Designing a minibinder against a Streptomyces DUF6919 domain-containing protein

Target sequence: MFTNWRKRQADMKLWRRARTLPELADLMARWVDGELSMWPGYRDGAAEETVEIAPTLARLNRAGFLTDQSQPGFDGVGFDGLRWQQRAAVSGLVADELLMSRIRKAGEAAGVIVLIAHPWLLPQGQGYTATTRDGEPYTEFGAYLPPRILRQIWAGVSRDAMKEIADAWQVTVIDPDLGPGTRVWDALDAAVRTPATR

Starting binder, 75 residues: RKIIVEYPATLEQLAKVGSAKTAKELAAVLSKLDDLVKEDLEFNGFDAENAKLRVKGKISGSPHKPSVTLVIEEL

The predicted pose of the binder on its target:
């Protein structure tokens, strides 16, 4: 941490320099790969638990799905001695409506939960519980984030990038089953692996 | 204006955050995060030494990587 101060400053400048959501997503892919020390919402590298889904997350981000929240499926004892049960889940921002549509179709075809939110869509969607501890709800994915909240999470990025964040599709994909599983990741890989040809 | 940022935390820090019932107790825990918070304030153009701030925090993280999520507001 302390010896990395210069690295954090350099990385923060990269995040500030990005002008578009796809540029932010390219940086997020680098963060997932362990090249960047942090991103605006989290002041550390990716958790070791994320290693198993990191290749998929990197591909999603490079395709234009800026993933800002993710977790593998999990069922085990956590740091607090409680039983943690996690659905595999990912949430983030997509500027490209065609990419959003491909992700939705792939998720629906795979039988996983897909939540789409956008400033134009009313009523606001509620989140879906993705983590329980000793059977009690702990974490939600997919709750709508109004532009004011997005500006608080992404504080410090450029004005141009923030405009794209605020206008983006909010996309969430969640395995309906608690515990380990690859169904979400397989569906998402398929959605973004397709060649860009029409 | 507000910012929301998540910071890595030790198990000891999380035990204290989880038991903090007052702003004073939470501030005592957060003092160990001070350098990172100062970096974020300066990154966002706040005067880290002289700004009047309200800070709220909660336990967050994954099963094996505990963290604290802070909401920092300039008053």

The site on this DUF6919 protein centres on a loop running from P40 to D44. The binder's first strand pairs with the backbone of target G41, R43 and Q152. Its third helix lies against target W5, R8, M12 and R16, and a binder loop reaches target F74, F79 and W84.

Every structure and binding outcome here is a prediction drawn from a computed model of the interface, not a measurement. Each step makes one or more replacements in the running best, which at first is the starting binder.

Problem 1. Binder F43, in the third helix, rests against target M12, R16 and G156, and its backbone hydrogen-bonds to R16. How does F43K change affinity for the target?

Solution. It probably lowers it sharply, and the starting binder remains the running best. The variant cannot be placed on the target with confidence. A charged, flexible lysine is likely a poor substitute for an aromatic ring on this patch.

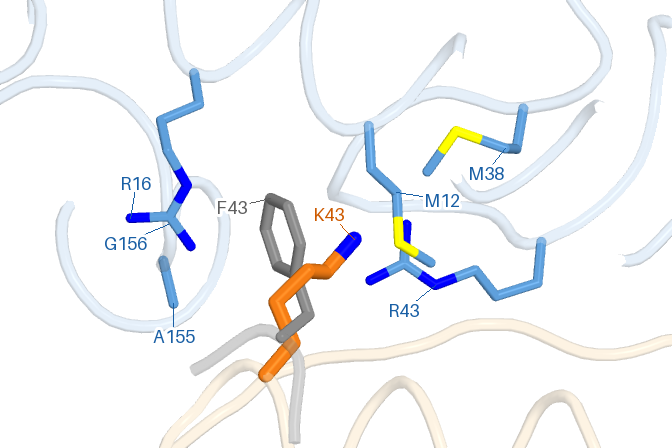
F43K laid onto the earlier pose, with the old side chain gray, the new one orange and target residues, including M12, R16 and G156, blue. In every panel, a dashed line is a polar contact in that particular model; only those that persist from model to model count as bonds in the text.

Problem 2. Binder E6, in the first strand, makes backbone hydrogen bonds with target G41 and R43 and touches Y42. What happens to binding when the binder carries E6S?

Solution. Predicted binding stays level, and the replacement is not kept. Serine preserves those contacts, while binder K65 and S67 also reach target Y42. Because the pairing runs through the backbone, it probably has little need of glutamate.

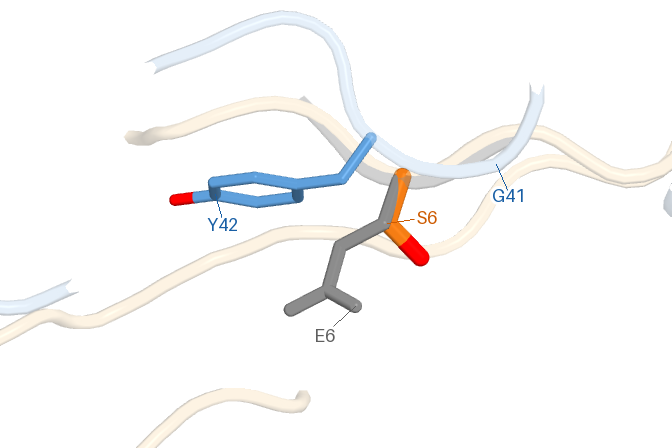
E6S beside target G41 and Y42.

Problem 3. Binder E39, in the third helix, touches and hydrogen-bonds to target W5 and forms a salt bridge with R8. Does E39S impair binding?

Solution. No; binding is predicted to be about the same, and E39 stays. Serine only grazes target W5, but binder D40 picks up a salt bridge with R8, which may offset the loss.

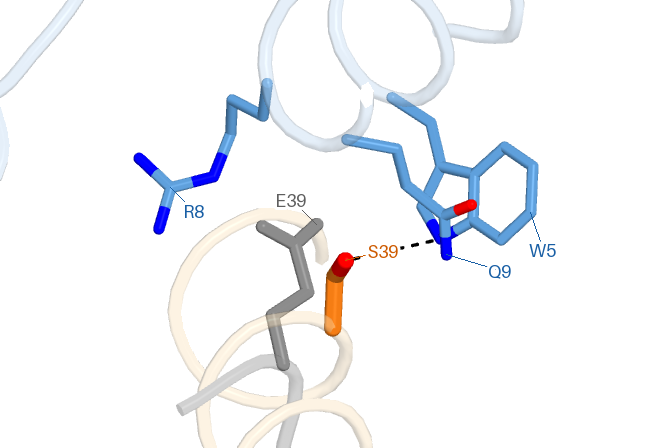
E39S with target W5, R8 and Q9.

Problem 4. Binder D40, in the same helix, lies against target R43 and forms a salt bridge with it. How does D40N change affinity?

Solution. It probably leaves it unchanged, so D40 stays. Asparagine still lies against R43 and hydrogen-bonds to it, suggesting that a neutral polar partner can serve here.

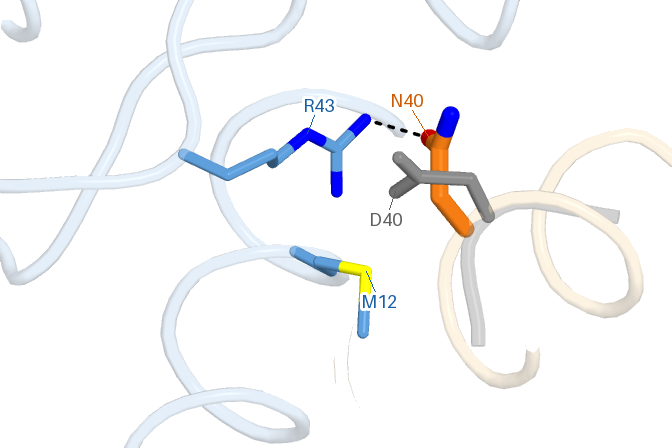
D40N with target M12 and R43.

Problem 5. Binder P8, in the first strand, sits against target D44. What happens to binding with P8L?

Solution. Predicted binding deteriorates severely, and the replacement is dropped. No reliable bound arrangement emerges. Proline may hold the strand in a shape that suits the target loop, or leucine may be too bulky for the space.

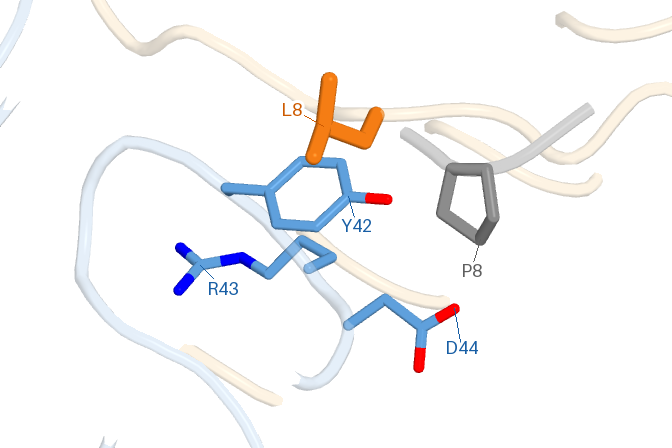
P8L laid onto the earlier pose, near target Y42, R43 and D44.

Problem 6. Binder D40 pairs with target R43, while binder F43 contacts target M12, R16 and G156. Does D40E/F43K impair binding?

Solution. Yes, modelled binding is greatly impaired, and neither replacement is kept. The variant has no dependable placement. F43K alone does similar harm and is the likely cause; the effect of D40E cannot be separated out.

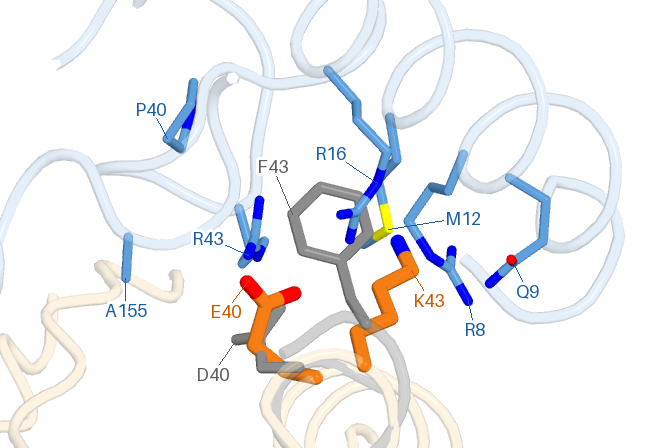
D40E/F43K laid onto the earlier pose, among target residues including R8, M12, R16 and R43.

Problem 7. Binder N44, in the third helix, touches target A155 and hydrogen-bonds to the backbone of G156. How does N44Y change affinity?

Solution. It is predicted to raise it, and this variant becomes the running best. Tyrosine keeps the A155 contact and trades the G156 bond for hydrogen bonds to target R43 and the backbone of P40. Binder F43 now also touches P40, and binder D40 gains a salt bridge with target R8. The longer side chain probably helps by tying the helix to the central loop.

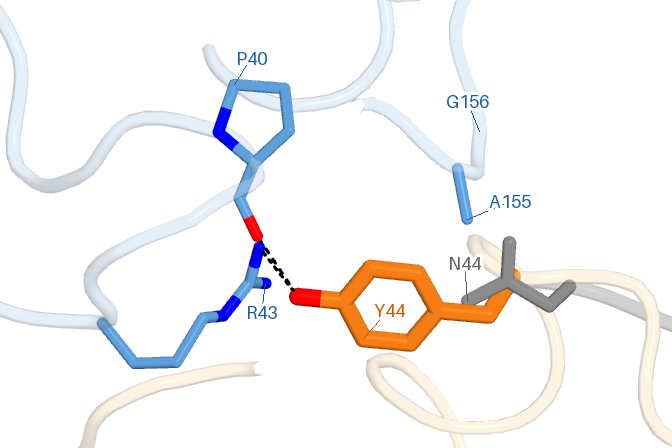
N44Y with target P40, R43, A155 and G156.

Problem 8. With Y44 in place, binder E6 still pairs with target G41 and R43 and touches Y42. What happens to binding with E6S now?

Solution. Binding is expected to stay level, and the running best is unchanged. The backbone bonds persist, and binder K65 and S67 again reach target Y42, apparently to little benefit.

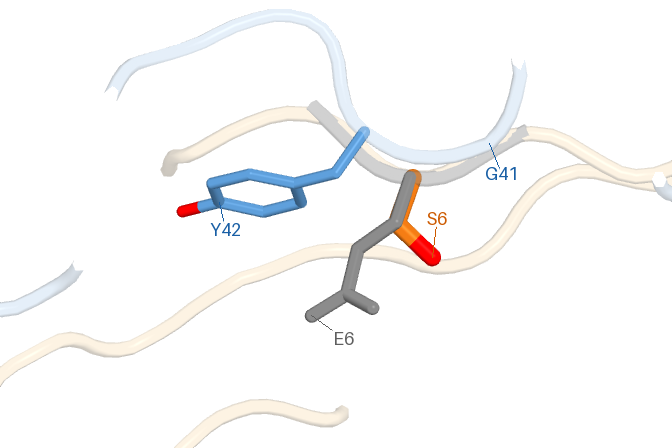
E6S next to target G41 and Y42.

Problem 9. Binder A15, in the first helix, and L36, in the third, have no lasting contact with the target in the running best. Does A15E/L36K impair binding?

Solution. No; predicted binding is about the same, and the pair is not carried forward. E15 does not engage the target. K36 lies against target R8 and hydrogen-bonds to it through the binder backbone, while binder K65 bonds to target Y42. These additions seem to count for little.

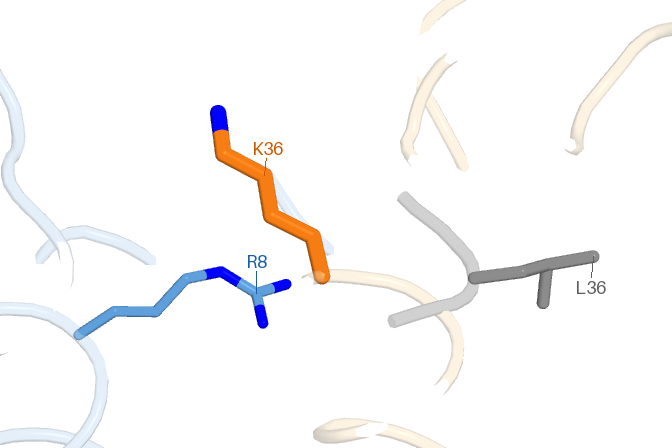
L36K near target R8, with the old binder laid onto the new pose.

Problem 10. Binder L36 still lacks a steady partner on the target. How does L36K alone change affinity?

Solution. It probably leaves it unchanged, so L36 stays. The lysine touches target R8 but brings like charges close together, and the added contact and the repulsion may roughly cancel.

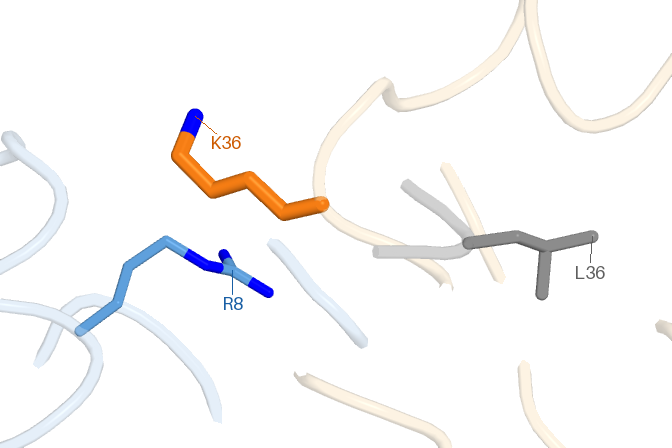
L36K and target R8, with the old binder overlaid on the new pose.

Problem 11. Binder E6 contacts target G41, Y42 and R43, whereas binder E25, in the second helix, makes no persistent contact. What happens to binding with E6S/E25D?

Solution. Computed binding stays level, and neither replacement is kept. S6 holds the same contacts, and binder K65 and S67 reach target Y42 as before. D25 does not engage the target, which likely explains why the result resembles E6S alone.

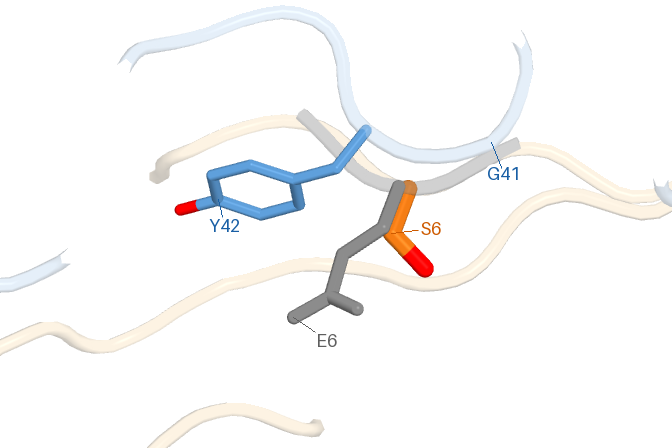
E6S shown with target G41 and Y42.

Problem 12. Binder K2, early in the first strand, leans on target Q152. Does K2T impair binding?

Solution. No; modelled binding is left intact but no better, so K2 stays. Threonine also touches Q152, suggesting that this contact needs neither lysine's length nor its charge.

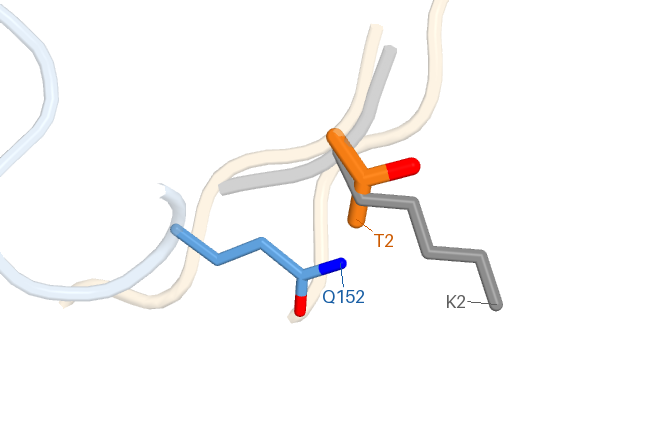
K2T beside target Q152.

Problem 13. Binder F43 now nestles among target M12, R16, P40 and G156. How does F43R change affinity?

Solution. It is predicted to lower it steeply, and F43 stays. As with lysine, no trustworthy bound position is found. Both results suggest that a positive side chain is unwelcome beside target R16 and the nonpolar M12 and P40.

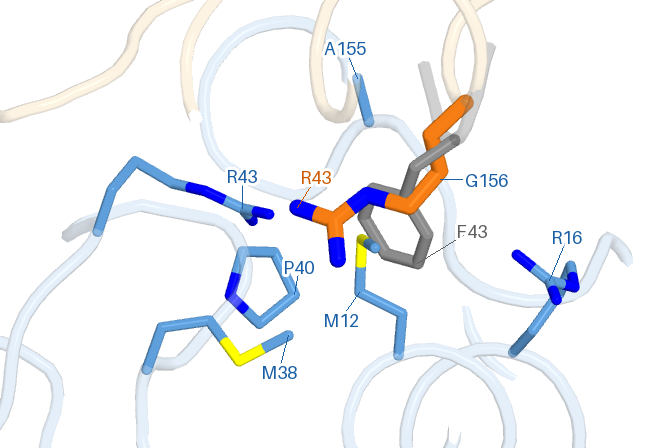
F43R laid onto the earlier pose, among target residues including M12, R16, P40 and G156.

Problem 14. Binder E6 pairs with target G41 and R43 and touches Y42, while binder L36 has no stable contact. What happens to binding with E6S/L36K?

Solution. Predicted binding improves, and both replacements join N44Y in the running best. S6 keeps its position's contacts, and K36 touches target R8 despite their like charges. Binder P8 gains contact with target Y42, while binder L14 loses target F79. Neither replacement helps alone, so the gain belongs to the pair, and the contacts do not clearly explain it.

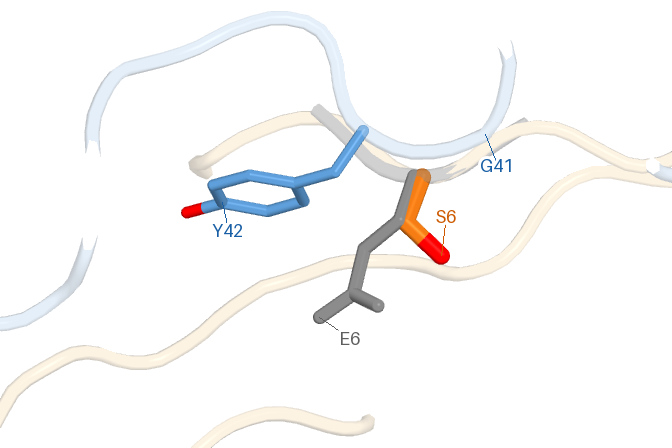
E6S alongside target G41 and Y42.

Problem 15. Binder I59, in the second strand, rests on target Y138. Does I59L impair binding?

Solution. No, it is predicted to improve binding, and it enters the running best. Leucine keeps the Y138 contact and also reaches target F79. Moving the side chain's branch farther from the backbone probably lets it fit against both aromatic rings.

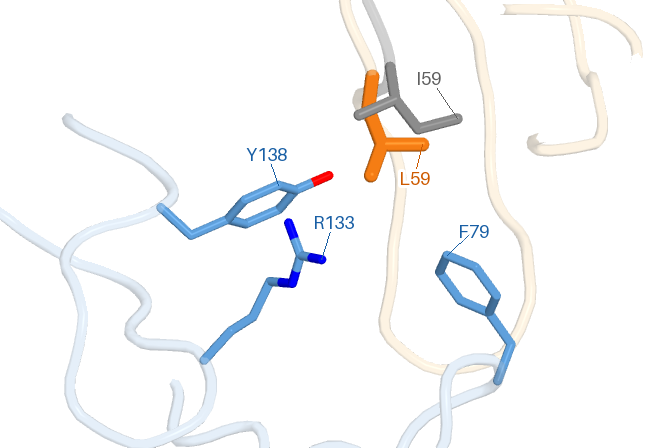
I59L with target F79, R133 and Y138.

The best design overall carries E6S/L36K/N44Y/I59L. It is predicted to bind far better than the starting binder, with a confidently modelled interface.

Final sequence: RKIIVSYPATLEQLAKVGSAKTAKELAAVLSKLDDKVKEDLEFYGFDAENAKLRVKGKLSGSPHKPSVTLVIEEL

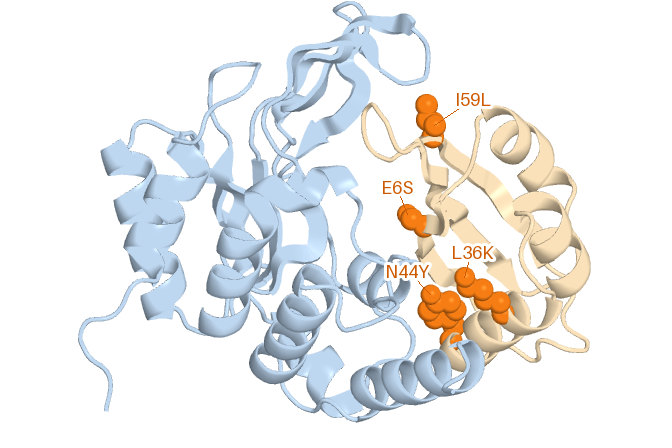
The final complex, with the target pale blue, the binder pale orange and the side chains that differ from the start as orange spheres.

For this target, the predictions favor a binder strand whose backbone pairs with target Q152 at position 4 and with G41 and R43 at position 6, followed by proline at 8. In the third helix, they favor phenylalanine at 43 against target M12, W15, R16 and P40, and tyrosine at 44 to hydrogen-bond with P40 and R43. Binder E39 and D40 complement target R8 and R43, although serine at 39 or asparagine at 40 is tolerated singly.

At the target's aromatic patch, the predictions favor leucine at binder position 59, against F79 and Y138. Binder P63, H64 and P66 also cover aromatic residues there, but no step tests them. Serine at 6 and lysine at 36 are favored only together, and position 2 accepts threonine as readily as lysine. The replacements to avoid, by these predictions, are lysine or arginine at 43 and leucine at 8.